Target, bacterial DNA polymerase subunit beta (possibly one domain of it): MKATEEKLNIIKSLKALLTSHFGTNIQDVILFGSQLKGTSTKFSDFDVLIVLKDDYDWQYQDMITDVVYDMELNYDILFDKHLVSLNEMKNSLKGEEPIYKNAIKHGLYA

Starting nanobody, numbered sequentially like the target: QVQLVESGGGLVQSGDSLRLSCTASGRISGFNVLGWYRQAPGKRRELVADIYLFGITDYADSVKGRFTISRDNTKDTVYLQMNSLKPEDTAVYYCNAYSVRREKSYWGKGTQVTVSS

Structure prediction before any mutation:
């Protein structure tokens, strides 16, 4: 079985859905964590990092959450989503956190 | 199958600079990490520098401030600029690429760098 290819299809679908709502501001969707490493159960969340071109506020985060929720309902999947902007990755303490660096370095890109 | 070919090695004097190149037979944008490793006689292969997406780089402590890794996606090439070379930098330098999607590392055959005192 090509488990990685199936996971790739899931996150490509998420990226396509997000892009349909938010356009080219969606830079990347990156799968990491237990689903990538094969240590998950069928009830484990899909850890995803959503990389945005622009900085964002709480209202924008809520809109992204709503779109992710629509996919969760339609596909019977749970996502544990994380957001970061390109600026945050380069210029903030958030970008230095291990969770974001590990996702960027070792994650599966949509 | 992706092939990696290193070039730019040679014999230099202490204090000199060299630039190593590694050209891939495929698109380097498809790899999570590209890097340089080195192996001196009688020692284990060690990481020198890695370059990831979004401009993230890592360096071994022994080369920080002296070596710079970079990439040119249009030429499918990764570079290692080595300044202020020391005799302890003498080694075979290997290019490496890793793809999470393919679950596979690719290695070049290496290029010798020799730094005389």
């Amino acid at each position: 079985m090509k488990a990685t290819e199936e996971k790739l299809n899931i996150i490509k679908s998420l990226k396509a859905l997000l892009t349909s709502h938010f356009g080219t501001n969606i830079q990347d969707v990156i799968l990491f964590g237990s689903q990538l490493k094969g240590t998950s159960t069928k009830f484990s969340d899909f850890d995803v990092l959503i990389v945005l071109k622009d900085d964002y506020d709480w209202q924008y985060q809520d809109m992204i959450t709503d779109v992710v929720y629509d996919m969760e309902l339609n596909y019977d999947i749970l996502f544990d989503k994380h957001l970061v902007s390109l600026n945050e990755m380069k210029n903030s303490l958030k970008g230095e956190e291990p969770i974001y660096k590990n996702a960027i370095k070792h994650g599966l890109y949509a | 199958q992706v092939q990696l070919v290193e070039s730019g090695g040679g014999l230099v004097q202490s204090g000199d600079s060299l630039r190593l190149s590694c050209t891939a037979s495929g698109r380097i944008s498809g790899f999570n990490v590209l890097g340089w490793y080195r192996q001196a006689p009688g020692k284990r292969r060690e990481l020198v520098a890695d370059i990831y997406l979004f401009g993230i780089t890592d360096y071994a402590d022994s080369v920080k401030g002296r070596f710079t890794i970079s990439r040119d996606n249009t030429k499918d090439t990764v570079y290692l600029q080595m300044n202020s070379l020391k005799p302890e930098d003498t080694a075979v330098y290997y290019c490496n690429a890793y793809s999470v999607r393919r679950e596979k590392s690719y290695w070049g055959k290496g290029t010798q760098v020799t730094v005389s005192s």

The site spans target helices (including Leu8, Leu36, Leu86, Met89 and Ile104 to His106), strands (including Asp28 and Val51) and the loop from Gly107 to Tyr109. All structures and outcomes are computed, and none is confirmed by experiment. Each variant is built on and compared with the incumbent, the best design so far. Mutated residues are the nanobody's, and the residues they touch are the target's.

The first variant combines tyrosine 52 to isoleucine, leucine 53 to methionine and arginine 101 to glutamine. Tyr52 touches Lys105, Leu53 touches Tyr109, and Arg101 lies against Leu8 and Leu108, near the like-charged Lys12. Predicted consequence: preserved binding, so the incumbent stays. The packing survives, Ile52 adds Ile104, and the charge clash disappears. Target Lys105 swaps its salt bridge from binder Asp58 to Asp50.

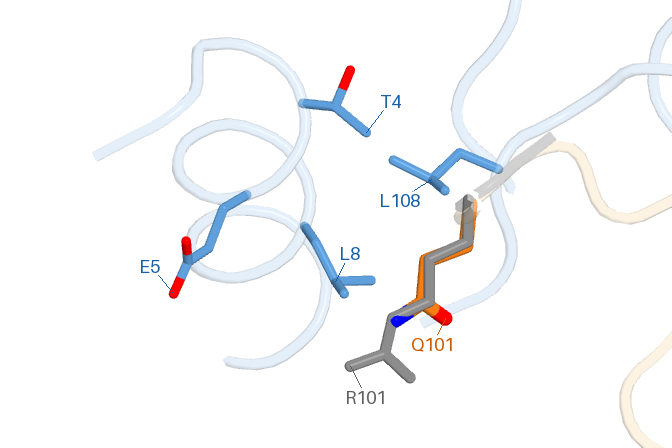
Arginine 101 to glutamine near target Leu8 and Leu108, with the old side chain gray, the new orange and the target blue. Here and below, any dashes link polar atoms that lie close in one sampled model; the discussion ignores those that don't recur across predictions.

Next come leucine 53 to tyrosine, phenylalanine 54 to lysine and valine 100 to isoleucine. Leu53 meets Tyr109; Phe54 meets Leu86, Met89, Ile104 and Tyr109; Val100 meets Leu36, His106 and Leu108. Predicted outcome: a large loss of affinity. No reliable pose emerges. Placing lysine among hydrophobic residues is one plausible cost.

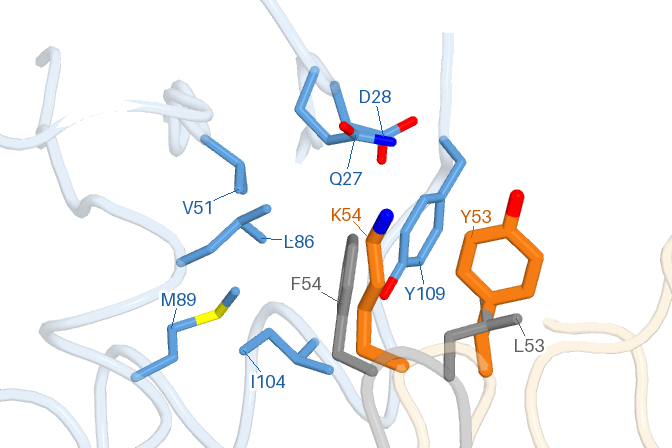
Phenylalanine 54 to lysine and leucine 53 to tyrosine, overlaid on the incumbent's pose near target Met89 and Tyr109.

Arginine 101 to serine, alone, shortens the side chain touching Leu8 and Leu108. This variant shows reduced predicted binding, and its placement is uncertain. Serine removes the repulsion from target Lys12, as glutamine does, but is probably too short to cover the leucines.

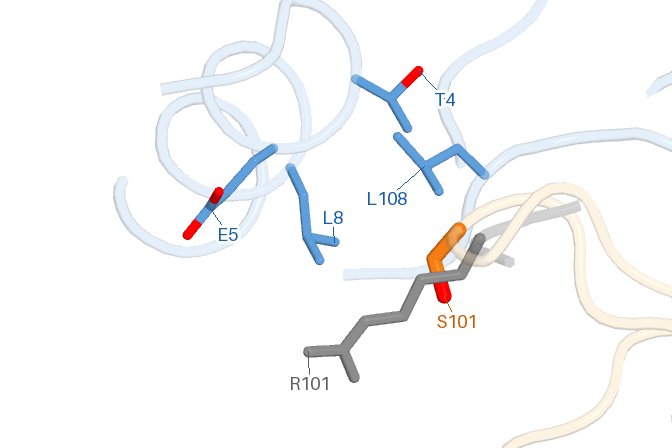
Arginine 101 to serine beside target Leu8 and Leu108.

Here phenylalanine 54 to tyrosine is examined, at the ring touching Leu86, Met89, Ile104 and Tyr109. Modelled binding is greatly enhanced, and this becomes the incumbent. Tyr54 keeps all but Tyr109, reaches Gln27, Asp28 and Val51, and hydrogen-bonds to Asp28. Binder Ile56 also gains target Lys101. The added hydroxyl likely supplies a polar anchor while the ring retains its hydrophobic packing.

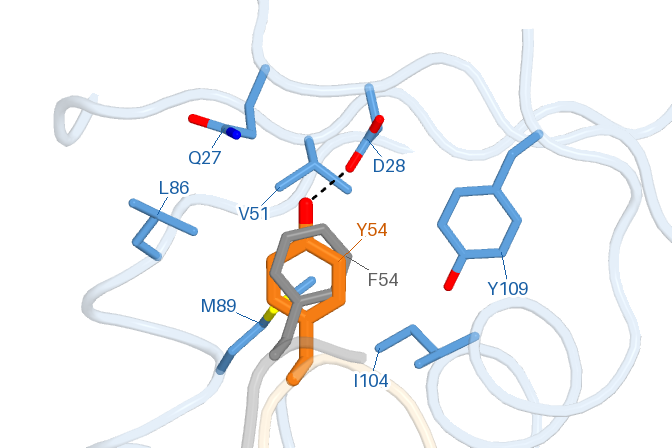
Phenylalanine 54 to tyrosine among target Asp28, Val51, Leu86, Met89 and Ile104.

Leucine 34 to valine accompanies tyrosine 52 to tryptophan and leucine 53 to arginine. Leu34 has no lasting contact, Tyr52 touches Lys105, and Leu53 touches Tyr109. The computed consequence is preserved binding, and the incumbent stands. Trp52 spans Lys101 and Lys105, while Arg53 keeps Tyr109. Target Lys105 gains binder Asn32, Val33 and Asp50 but loses Asp58, and binder Ile56 leaves both lysines. These exchanges may cancel.

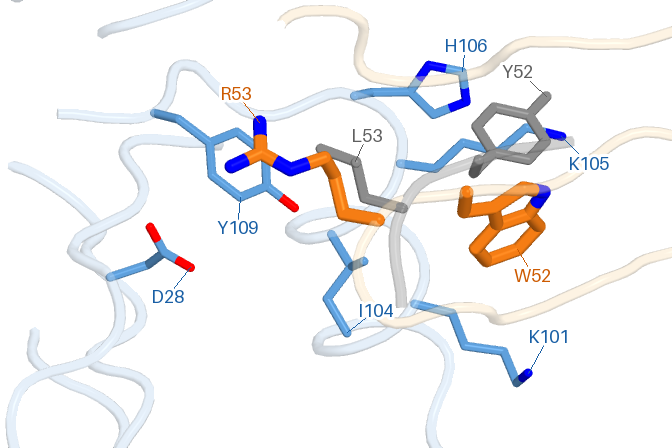
Tyrosine 52 to tryptophan and leucine 53 to arginine near target Lys101, Lys105 and Tyr109.

Another variant joins asparagine 32 to tryptophan, tyrosine 54 to leucine and valine 100 to threonine. Asn32 bonds to the Gly107 backbone, Tyr54 to Asp28, and Val100 rests on Leu36, His106 and Leu108. Predicted outcome: sharply lower affinity, without a dependable pose. Leucine cannot reproduce tyrosine's side-chain hydrogen bond, though the other mutations may also contribute.

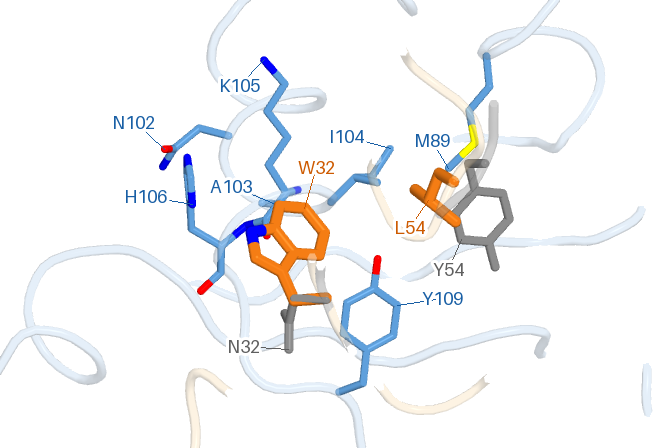
Tyrosine 54 to leucine and asparagine 32 to tryptophan, overlaid on the incumbent's pose near target Met89, Ile104 and Tyr109.

Tyrosine 54 to tryptophan comes with aspartate 58 to glutamate and valine 100 to threonine, altering the Asp28 partner, the Lys105 salt bridge and the contact with Leu36, His106 and Leu108. The variant shows much reduced predicted binding and no settled pose. Tryptophan may fit the pocket poorly, or threonine may be too polar beside the leucines.

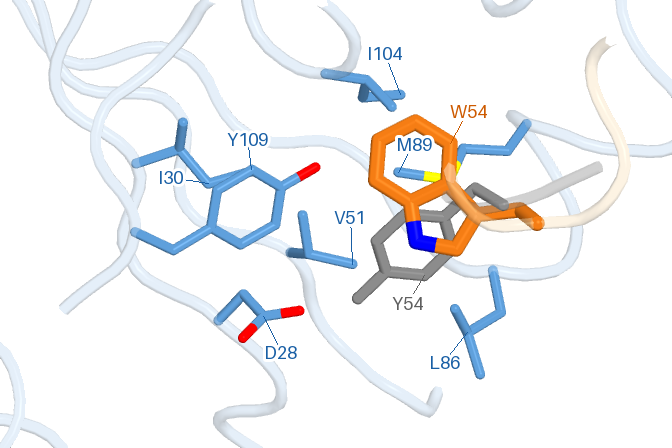
Tyrosine 54 to tryptophan, overlaid on the incumbent's pose near target Asp28, Val51 and Met89.

Here asparagine 32 to glutamine, isoleucine 56 to threonine and glutamate 103 to glycine are examined. Asn32 bonds to Gly107, Glu103 bonds to Thr4, and Ile56 touches Lys101, Ile104 and Lys105. Modelled binding is greatly diminished, and the pose is unresolved. Tyr54 is untouched, so it apparently cannot hold the interface alone.

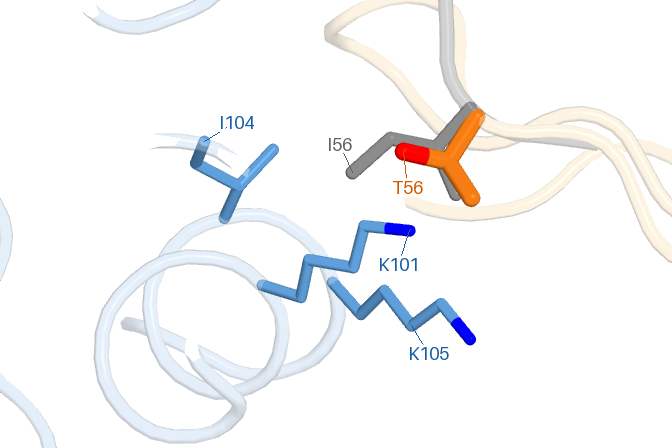
Isoleucine 56 to threonine, overlaid on the incumbent's pose beside target Lys101, Ile104 and Lys105.

Tyrosine 52 to asparagine, tyrosine 54 to glutamate and isoleucine 56 to threonine replace the side chains covering Lys105, the Asp28 pocket and Ile104. Predicted consequence: severely weakened binding, with no trustworthy pose. Hydrophobic surface shrinks, and glutamate could repel target Asp28.

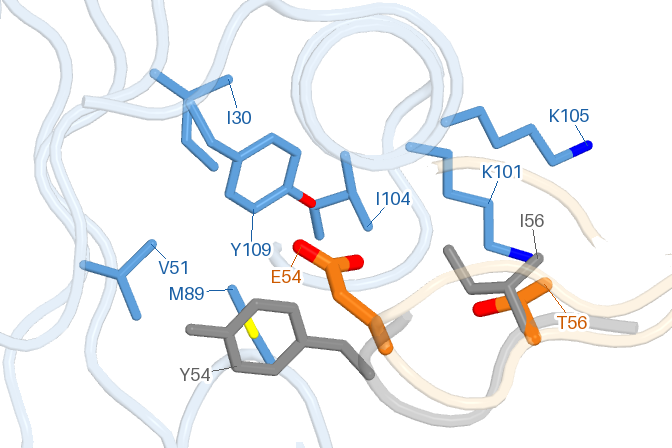
Tyrosine 54 to glutamate and isoleucine 56 to threonine, overlaid on the incumbent's pose near target Val51, Met89 and Ile104.

The same positions, with the same starting contacts, now take tyrosine 52 to glutamine, tyrosine 54 to methionine and isoleucine 56 to aspartate. Predicted outcome: a steep loss of affinity. Placement is again uncertain. Methionine lacks the ring and hydroxyl, and aspartate seems ill suited to target Ile104.

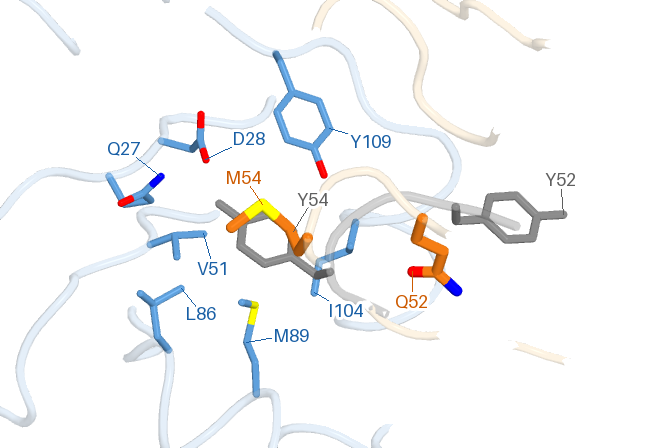
Tyrosine 54 to methionine and tyrosine 52 to glutamine, with target Asp28, Met89 and Ile104.

Tyrosine 52 to arginine, leucine 53 to phenylalanine and arginine 101 to glycine change the partners of Lys105, Tyr109, and Leu8 and Leu108, respectively. The variant shows far weaker predicted binding and no credible pose. Arg52 could repel Lys105, and glycine, like serine, presumably leaves the leucines uncovered.

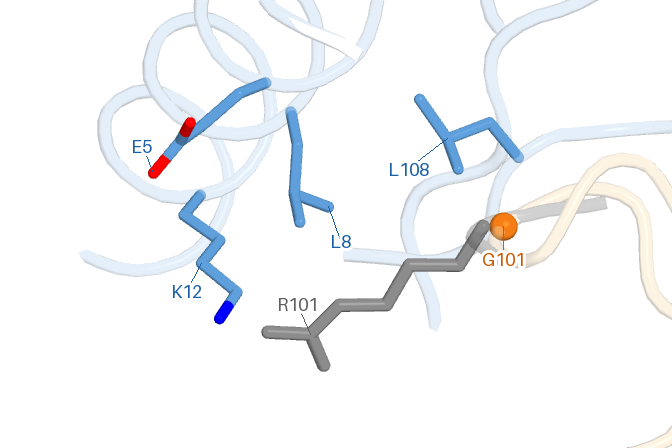
Arginine 101 to glycine near target Leu8, Lys12 and Leu108.

Here glycine 55 to aspartate, valine 100 to methionine and arginine 102 to serine are examined. Only Val100 has steady contacts, with Leu36, His106 and Leu108. Modelled binding is diminished. Met100 loses Leu36, and binder Arg101 trades Leu108 packing for a hydrogen bond to the Tyr109 backbone. The lost packing may outweigh that bond.

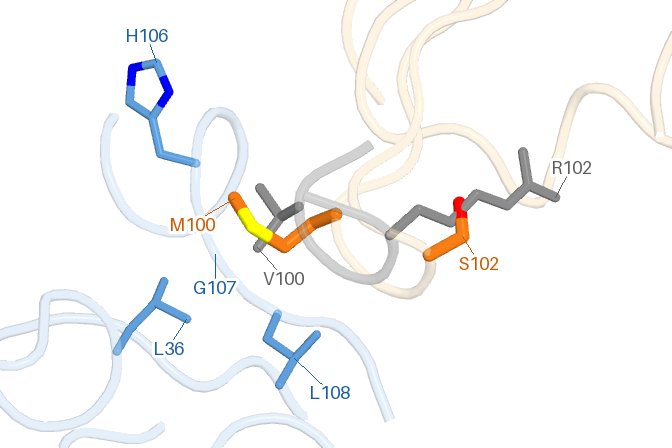
Valine 100 to methionine and arginine 102 to serine, with target Leu36, His106 and Leu108.

Tyrosine 52 to tryptophan and leucine 53 to arginine return, now with arginine 102 to leucine. Tyr52 touches Lys105, Leu53 touches Tyr109, and Arg102 has no steady partner. Predicted consequence: strengthened binding, and all three carry forward. Trp52 again spans both lysines, Arg53 keeps Tyr109, and Lys105 switches to binder Asp50. Leu102 makes no steady contact, so the contacts do not explain the advantage over the earlier version with Val34.

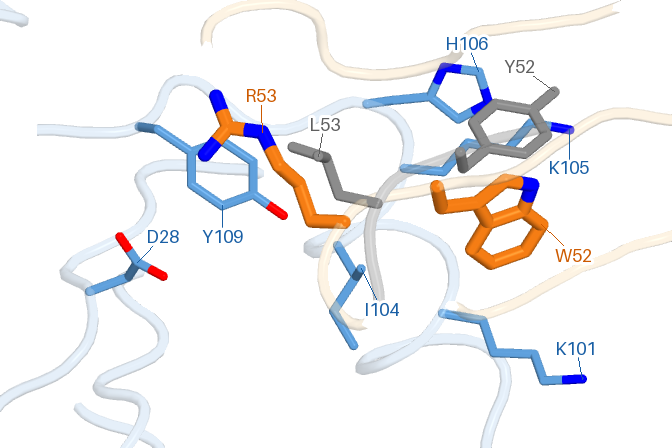
Tyrosine 52 to tryptophan and leucine 53 to arginine beside target Lys101, Lys105 and Tyr109.

Next are asparagine 32 to tyrosine, tyrosine 54 to aspartate and tyrosine 98 to arginine. Asn32 now bonds to the Lys105 and Gly107 backbones, Tyr54 bonds to Asp28, and Tyr98 grazes His106. Predicted outcome: a large loss of affinity, leaving the pose undetermined. Aspartate facing Asp28 and a bulky ring replacing Asn32 are both plausible causes.

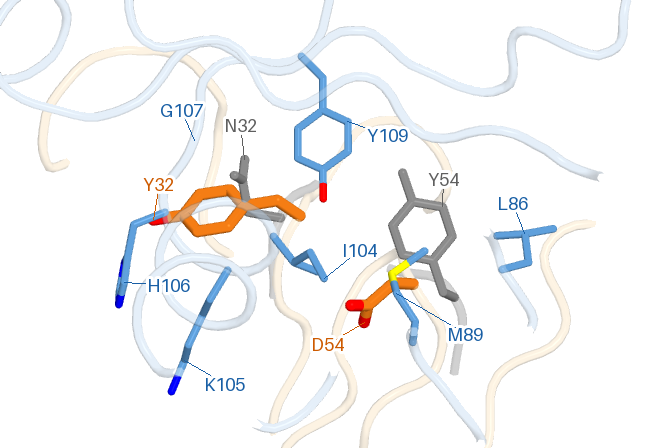
Tyrosine 54 to aspartate and asparagine 32 to tyrosine, overlaid on the incumbent's pose near target Met89, Lys105 and Gly107.

Valine 33 to alanine joins leucine 34 to valine and arginine 101 to leucine. Val33 touches Lys105, Leu34 has no steady partner, and Arg101 touches Leu8 and Leu108. The variant shows improved predicted binding and becomes the incumbent. Leu101 keeps only Leu108. Ala33 merely brushes Lys105, while binder Asn32 and Tyr98 now pack against it and Tyr98 hydrogen-bonds to His106. Alanine may let these neighbours approach, but no mutation is isolated.

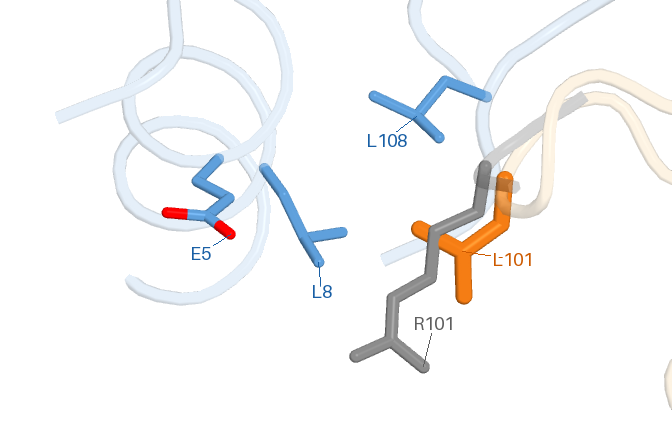
Arginine 101 to leucine near target Leu8 and Leu108.

Here asparagine 32 to methionine, aspartate 50 to tyrosine and arginine 53 to isoleucine are examined. The old residues provide the backbone hydrogen bonds, the Lys105 salt bridge and the Tyr109 contact. Modelled binding is greatly diminished, with no reliable pose. Losing the amide and carboxylate probably deprives target Lys105 of its polar partners.

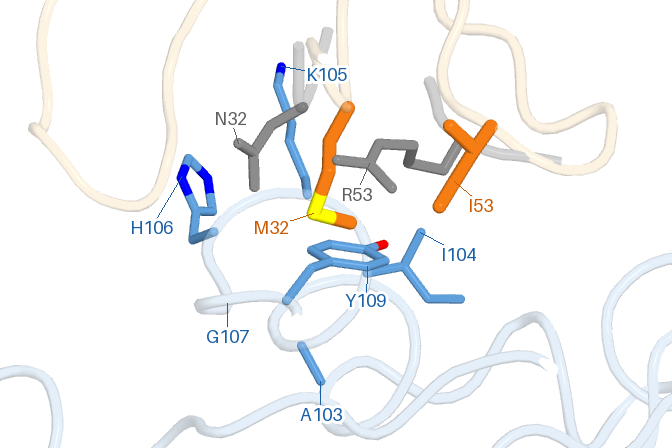
Asparagine 32 to methionine and arginine 53 to isoleucine, overlaid on the incumbent's pose near target Lys105, Gly107 and Tyr109.

Asparagine 32 to threonine, arginine 53 to glutamate and tyrosine 54 to histidine alter the partners of the Lys105 and Gly107 backbones, Tyr109 and the Asp28 pocket. Predicted consequence: much weaker binding, without a convincing pose. Threonine and histidine may be too short to maintain the hydrogen bonds.

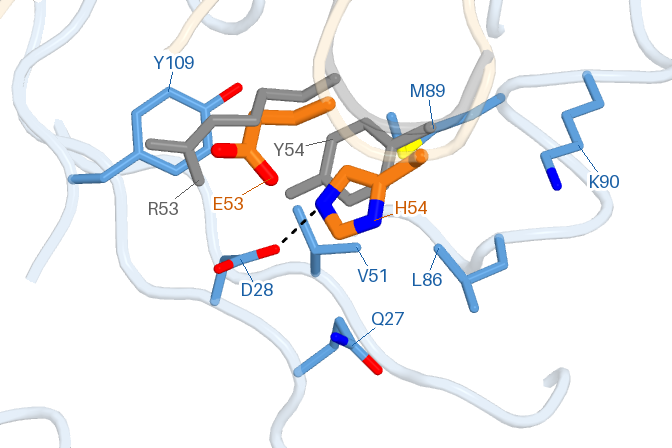
Tyrosine 54 to histidine and arginine 53 to glutamate near target Asp28, Met89 and Tyr109.

The best design carries Ala33, Val34, Trp52, Arg53, Tyr54, Leu101 and Leu102. Its interface is confidently modelled, and its predicted binding far exceeds the start's.

Final sequence: QVQLVESGGGLVQSGDSLRLSCTASGRISGFNAVGWYRQAPGKRRELVADIWRYGITDYADSVKGRFTISRDNTKDTVYLQMNSLKPEDTAVYYCNAYSVLLEKSYWGKGTQVTVSS

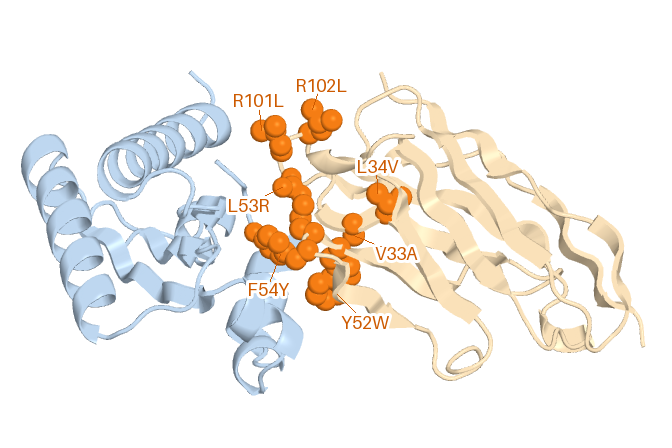
The final complex, target pale blue and binder pale orange, with side chains changed from the start as orange spheres.

The predictions most clearly favor tyrosine at binder position 54, bonding to target Asp28 and packing among Val51, Leu86, Met89, Ile104 and Tyr109. Around target Lys105 they favor Asn32's amide against the backbone, an acidic partner such as Asp50, and rings at 52 and 98. Hydrophobic Ile56 covers target Met89 and Ile104, while target Tyr109 accepts leucine, methionine or arginine at 53. In CDR3, the favored arrangement has compact Val100 against target Leu36 and Leu108, a side chain at 101 long enough to reach Leu108, and Glu103 bonding to Thr4.

The predictions argue against shortening 101 to serine or glycine. They also discourage replacing Asn32, Tyr54 or Val100 and making 56 polar, although those changes always come with others, so their individual costs remain uncertain.